Mutating a minibinder against a four-helix bundle protein

A phenylalanine stood out as the only aromatic residue in the binding site of this target, a four-helix bundle protein from Verrucomicrobiales. The rest of the site was a largely helical surface of aliphatic, polar and charged side chains. All structures and binding effects described here were computed, and none was observed in an experiment.

Target sequence: MTDLPDRTKKFASRIINMYLALPKHDLTKVFGPQILRSATSVAAQTREGKRPKSPKDFISKIEGAIQELEETTLWLELIQDHKLLKPARLKDLFQEASELNAIMTTVVVQAKRKL

Starting binder, a 68-residue minibinder: MKELTPEQKRELEEVADEFIAAGGDNSPKSSSLADRFINAFDKKFDLSADTFIVAQLEFFAAVMRRLQ

Predicted structure:
């Protein structure tokens, strides 16, 4: 359970748990579905990268995961900016999103160098 | 996509051990160090692009197992 697909799956699960803790609010009705879609897509695309059709397909899948992770970070920022959850509740999610972004970026850069 | 040979898998576990002994972890600050270890492994086995991607993923998995 210690590989990148497992780590992104755990991140998606933590986002789901955070979503379940969001207050009943009109903004939750917008931000909630958006962050659920983007966070689960990070995990889904990373998992697809375990079985790529080619090195270029691998790069495409991981780059897609990076894009979805940046979108997830945006939704976390908006949730925090509009005070739907306190910064302390979101701190570890922001940290994990940042670490995943950096790691996946390194993976893509190195894969591109082998092309 | 090609799988690593048993010898490559065994050696990659040792590479992960050496990376951690050198102070490596799963954070972004270790990216440059991780690159050096993976690139040395790549050069030793002259990996194709397909096999390199597998090796990179296996390396991260091996490091993660050790940091738990």

That phenylalanine, target Phe58, lay against Ile53 and Leu57 on the binder's third helix, which also met target Pro55, Ile103 and Val107. The binder's second helix made polar contacts with target Gln110 and Lys114. A script chose the mutations, and each mutant was made from and compared with the incumbent, the best design up to that point.

Mutant 1. With N26L, predicted binding was much stronger. Binder Asn26, in the loop before the second helix, had only grazed target Arg7, Glu99 and Ile103, whereas the leucine settled against Ile103. An amide gains little beside a hydrocarbon side chain, so the benefit probably came from covering Ile103 with a nonpolar group of similar size. This mutant became the incumbent.

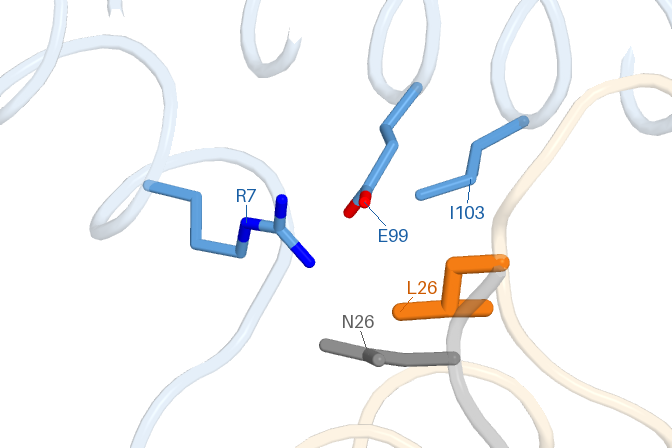
N26L near target Arg7, Glu99 and Ile103, with the old side chain in gray, the new one in orange and the target's residues in blue. In every panel, a dashed line is a polar contact in that particular model; the text counts only contacts that most of the models share.

Mutant 2. The pair I53K and F60Y was predicted to be severely damaging. In the incumbent's third helix, Ile53 had rested on target Pro55 and Phe58, and Phe60 on Ile103, Thr106 and Val107. The mutant could not be placed reliably on the target, so its contacts were unknown. Both mutations brought polar groups to mostly nonpolar surfaces, a charged amine in one case and a hydroxyl in the other, and either could have been responsible. Neither was kept.

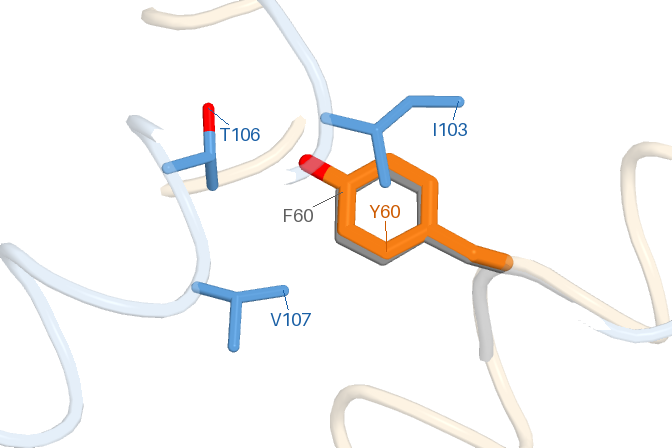
F60Y laid onto the incumbent's pose, with target Ile103, Thr106 and Val107.

Mutant 3. D50P was predicted to bind far more weakly and was discarded. Binder Asp50, near the start of the third helix, had touched target Pro55, and the proline version gave no dependable model of the complex. Proline lacks a backbone NH and restricts the chain, so it may have disturbed how this helix met the target. Proline is often accepted in a helix's first turn, however, which left that explanation tentative.

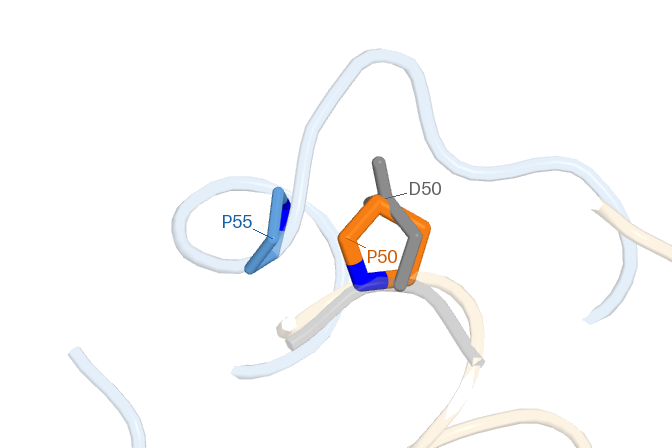
D50P superimposed on the incumbent's pose, beside target Pro55.

Mutant 4. Together, S27Y and Q56I were strongly disfavored by the calculation. Ser27, in the binder loop, had scarcely reached target Glu99 and Ala102, while the tyrosine hydrogen-bonded to Gln95 and Glu99. In the third helix, Gln56 had made a hydrogen bond to the backbone of target Val107; isoleucine leaned on Val107 and Gln110 but could not supply that bond. Elsewhere, binder Ile38 gained contact with Gln110, but Met64 left target Leu4 and Gln68 lost its hydrogen bond to target Thr2. The new contacts evidently did not make up for what was disturbed, though the cost could not be divided between the mutations. The incumbent stayed.

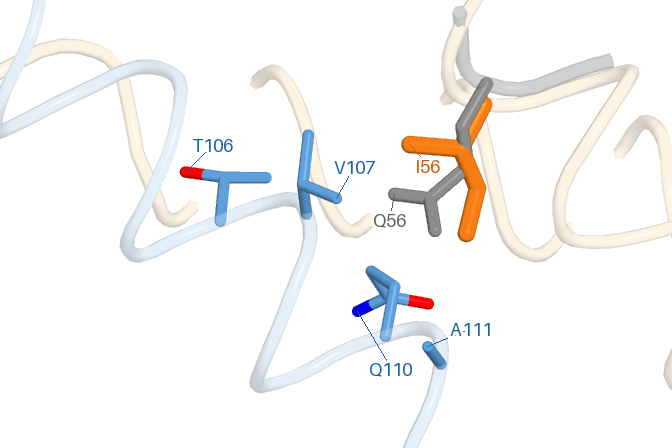
Q56I with target Thr106, Val107, Gln110 and Ala111.

Mutant 5. Predicted binding was much weaker with F52K, which was dropped. The ring of Phe52, in the binder's third helix, had lain against target Gln110 and Lys114, and no convincing bound arrangement emerged without it. Long polar side chains such as these have methylene groups that an aromatic face can cover. Lysine probably gave up that fit while also bringing a positive charge close to target Arg113 and Lys114.

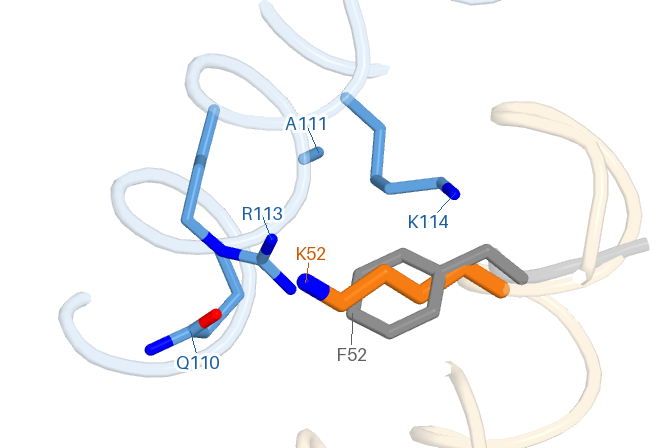
F52K overlaid on the incumbent's pose, among target Gln110, Ala111, Arg113 and Lys114.

Mutant 6. The combination of L26N and I53L was predicted to bind far worse. It removed the binder leucine that had covered target Ile103 and reshaped the side chain that had met Pro55 and Phe58, leaving the binding mode uncertain. Returning to Asn26 undid the large gain of mutant 1 and could have accounted for the result by itself. Whether leucine could stand in for Ile53 therefore remained open, and both mutations were set aside.

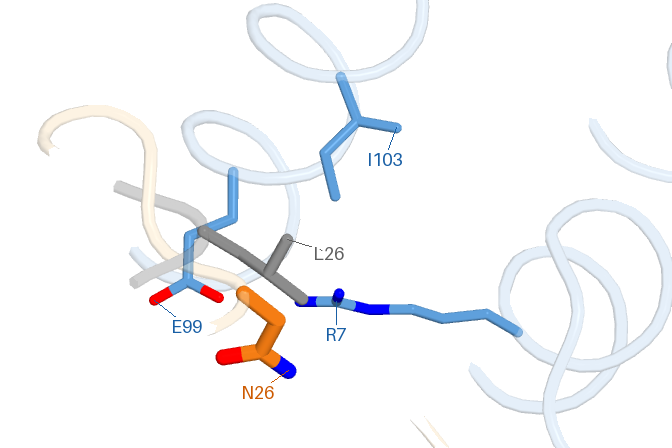
L26N in relation to target Arg7, Glu99 and Ile103.

Mutant 7. I53D was predicted to be highly damaging. Binder Ile53 had fitted against target Pro55 and Phe58, and with aspartate the model found no trustworthy placement. A carboxylate gives up favorable contact with water when pressed against nonpolar rings, and these rings offered no hydrogen bond donor in return. This single mutation suggested that the position needed a hydrophobic side chain, in keeping with the lysine result in mutant 2. Ile53 was retained.

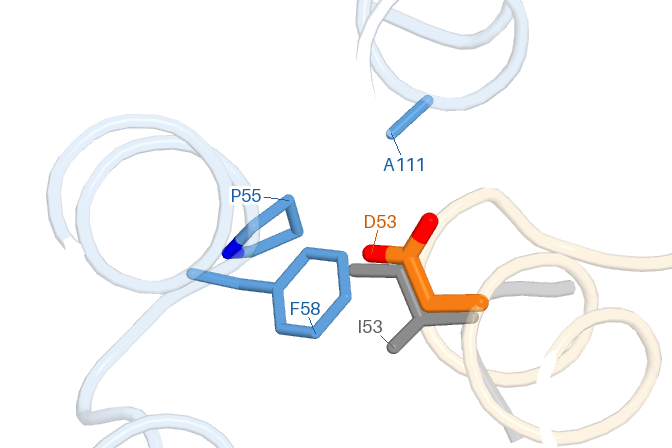
I53D placed on the incumbent's pose, facing target Pro55, Phe58 and Ala111.

Mutant 8. M64W was predicted to bind more weakly. Met64, late in the binder's third helix, had reached target Thr2, Asp3, Leu4 and Arg7, of which tryptophan kept only Arg7. The hydrogen bond from binder Gln68 to Thr2 also disappeared, although Leu26, Ile53 and Leu57 picked up contacts with target Glu99, Ala111 and Val107, respectively. Flexible methionine seemed to follow the target's N-terminal segment better than a broad, rigid indole could, and it remained in the incumbent.

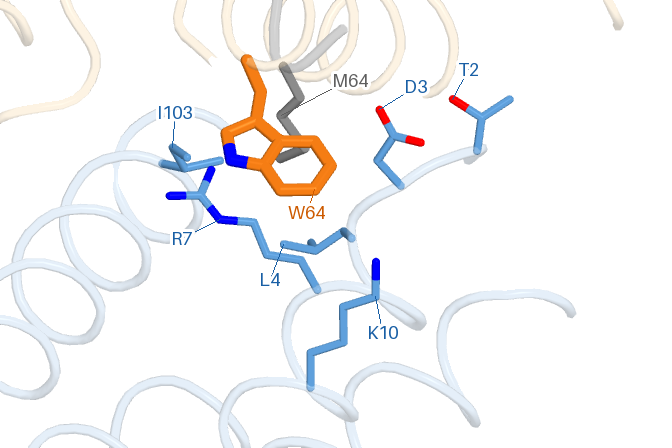
M64W with target Thr2, Asp3, Leu4, Arg7, Lys10 and Ile103.

Mutant 9. The calculation strongly disfavored S27I, and it was not adopted. Like the serine before it, this loop isoleucine only skimmed target Glu99 and Ala102, now along with Gln95. Binder Ser31 gained a hydrogen bond to target Thr106, while Gln68 lost its bond to Thr2. These changes did not readily explain so large a penalty. Serine just ahead of a helix often caps it, a role that would suit neither isoleucine nor the tyrosine of mutant 4, so the cause may have lain in the binder's own shape.

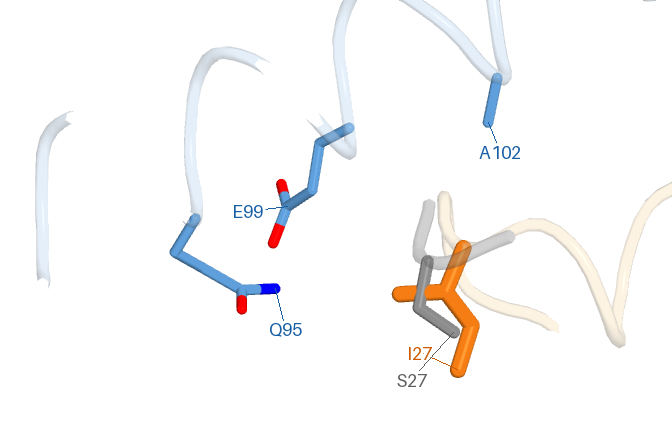
S27I near target Gln95, Glu99 and Ala102.

Mutant 10. S31V was predicted to bind more tightly. Ser31, in the binder's second helix, had been in marginal contact with target Ala102 and Thr106. Valine nestled against Ala102 and Ile103, and binder Pro28 gained contact with Ser98. As in mutant 1, a loosely engaged polar residue had given way to an aliphatic one beside Ile103, which probably extended the same hydrophobic patch. This mutant became the incumbent, carrying Leu26 and Val31.

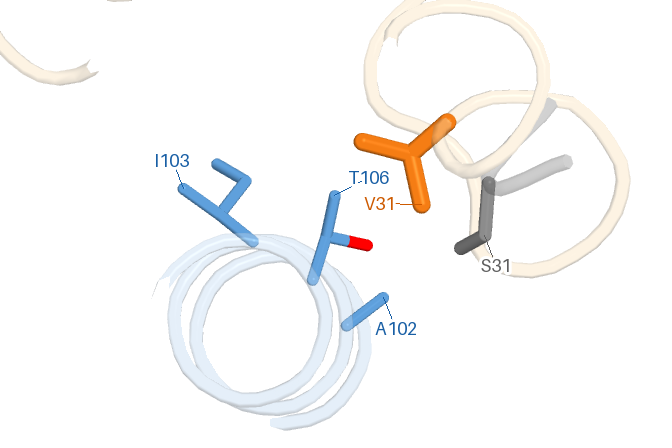
S31V alongside target Ala102, Ile103 and Thr106.

Mutant 11. The pairing of F19Y and D35P was predicted to be advantageous. Position 19, in the binder's first helix, had no persistent contact with the target as either residue. In the second helix, Asp35 had hydrogen-bonded to target Gln110; proline gave up that bond but lay against both Thr106 and Gln110, and binder Val31 now reached Thr106 too. Closer packing around the threonine may have outweighed the lost bond and the usual cost of proline in a helix. An indirect effect of Tyr19 could not be excluded, since neither mutation was tested alone. Both entered the incumbent.

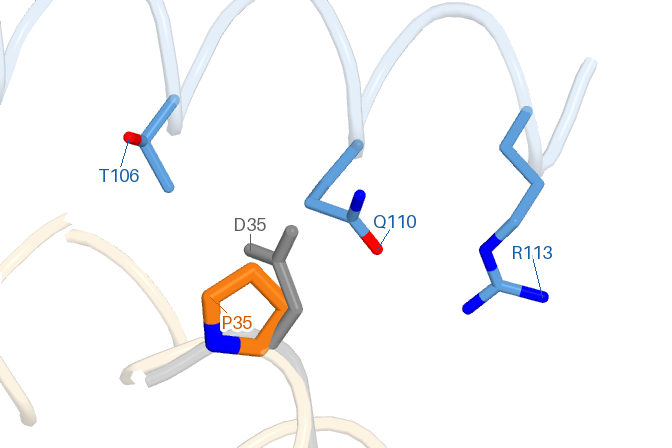
D35P with target Thr106, Gln110 and Arg113.

Mutant 12. With P28V and D42Q, predicted binding was far weaker. Pro28, at the beginning of the binder's second helix, had touched target Ser98 and Ala102, and valine held only Ser98. Further along, Asp42 had formed salt bridges with target Arg113 and Lys114, whereas neutral glutamine merely rested on Lys114. Binder Val31 also came away from Ile103 and Thr106, and the Leu47 backbone lost its hydrogen bond to Lys114. The helix appeared to have loosened at both ends, with each mutation's share unresolved. Neither was carried forward.

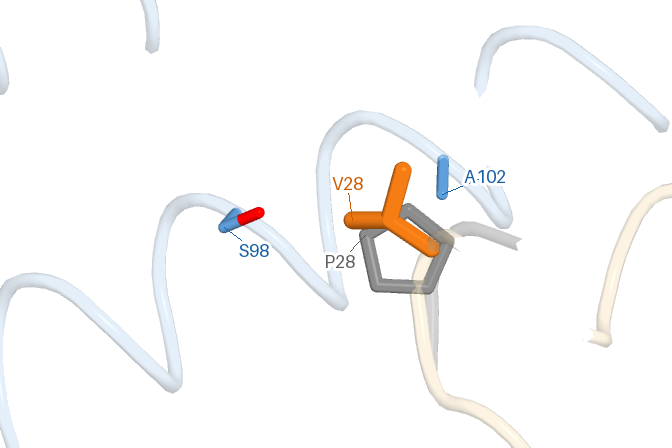
P28V beside target Ser98 and Ala102.

Mutant 13. L26N, this time alone, was predicted to bind worse. The binder's loop residue exchanged its contact with target Ile103 for one with Glu99, and Val31 slipped off Thr106. Even with Val31 and Pro35 present, the leucine thus still seemed to contribute by covering Ile103. It stayed in the incumbent.

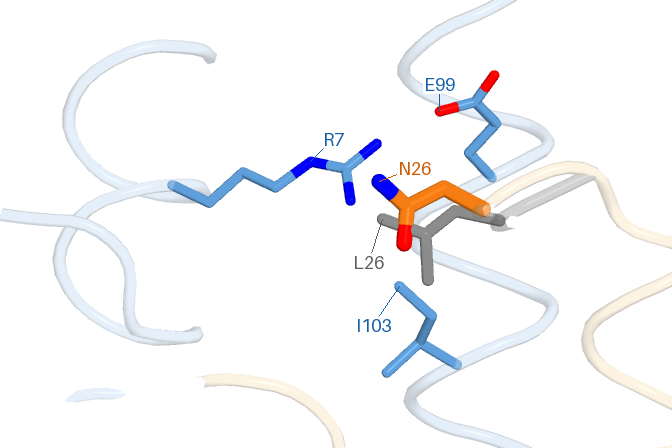
L26N shown with target Arg7, Glu99 and Ile103.

Mutant 14. N39R was predicted to be tolerated, with essentially no change in binding. Asn39, in the binder's second helix, had hydrogen-bonded to target Gln110 and Arg113. Arginine kept the bond to Gln110 but put its positive charge near that of Arg113. Binder Phe52 gained contact with target Ala111, while Ala49 lost contact with Lys114. Water may have screened the repulsion enough for these changes to balance. With no gain, the incumbent kept Asn39.

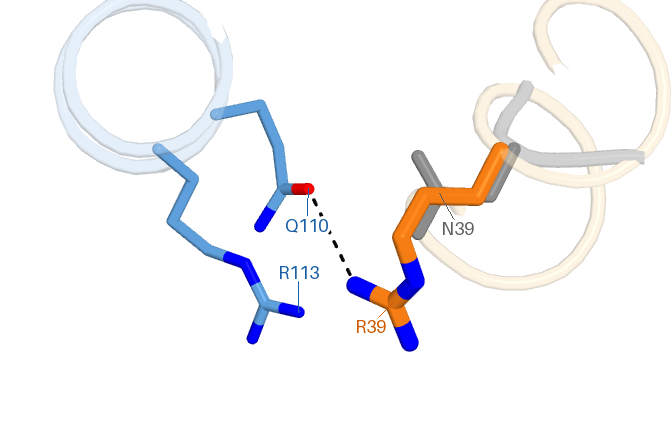
N39R next to target Gln110 and Arg113.

Mutant 15. F52Y left predicted binding about the same and was not taken up. Tyrosine preserved the binder ring's contacts with target Gln110 and Lys114 and added a hydrogen bond to Gln110. Meanwhile, binder Asp42 stopped packing against Lys114, and Phe60 against Thr106. A new hydrogen bond often just replaces one to water, so it need not help. Taken with mutant 5, this suggested that the aromatic ring was the useful feature.

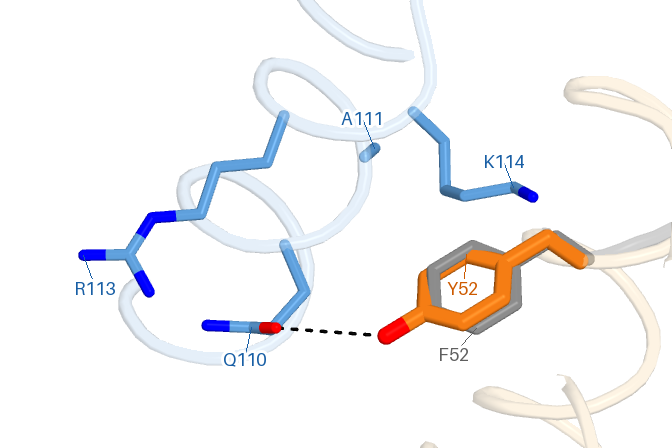
F52Y among target Gln110, Ala111, Arg113 and Lys114.

Mutant 16. D50M with F60N was disfavored by the calculation. Where binder Asp50 had met only target Pro55, methionine also reached Pro52 and Ser54. Asn60, however, just brushed Ile103 and Val107, on the patch that Phe60 had covered along with Thr106. Binder Val31 lost Thr106 as well, and Pro28 gained Glu99. Uncovering the central hydrophobic surface plausibly cost more than any gain at the rim, but neither mutation was isolated. The incumbent stood.

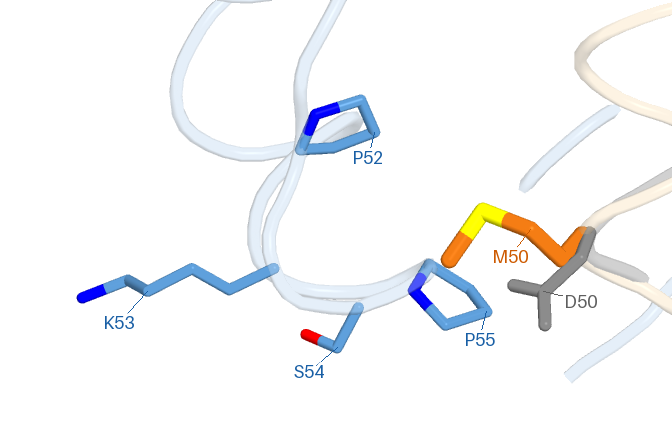
D50M with target Pro52, Lys53, Ser54 and Pro55.

The best design overall was mutant 11, carrying F19Y, N26L, S31V and D35P. It was predicted to bind far better than the starting binder, and its interface was modelled with confidence.

Final binder: MKELTPEQKRELEEVADEYIAAGGDLSPKSVSLAPRFINAFDKKFDLSADTFIVAQLEFFAAVMRRLQ

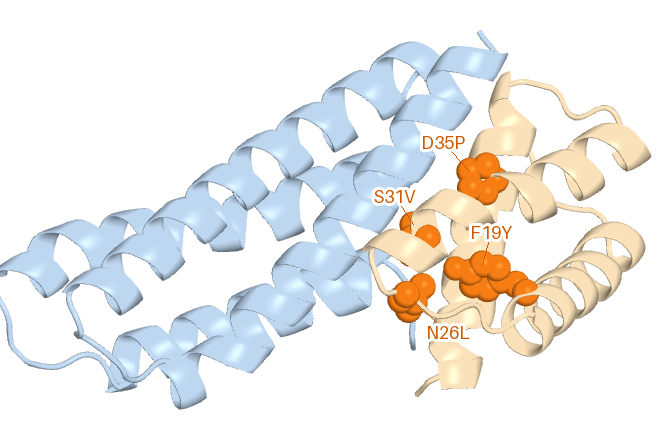
The whole final complex, with the target in pale blue, the binder in pale orange and the side chains that differ from the start as orange spheres.

For this target, the predictions favored nonpolar cover over Ala102, Ile103, Thr106 and Val107, supplied by binder Leu26, Val31 and Phe60, with Pro35 at the edge. The evidence was clearest for the aliphatic residues at 26 and 31. They also favored a hydrophobic residue at binder position 53 against target Pro55 and Phe58, an aromatic ring at 52 against Gln110 and Lys114, and flexible methionine at 64 along the target's N-terminal segment.

The preferred designs kept binder Asp42 opposite target Arg113 and Lys114, and Gln56 bonded to the Val107 backbone, although both were changed only alongside other mutations. Position 39 accepted either asparagine or arginine as a partner for Gln110. The predictions argued against aspartate at 53, lysine at 52, proline at 50, tryptophan at 64 and replacing Ser27 with a bulky residue. Overall, they favored fitting modest nonpolar side chains around target Ile103 while preserving the existing polar contacts with Arg113 and Lys114.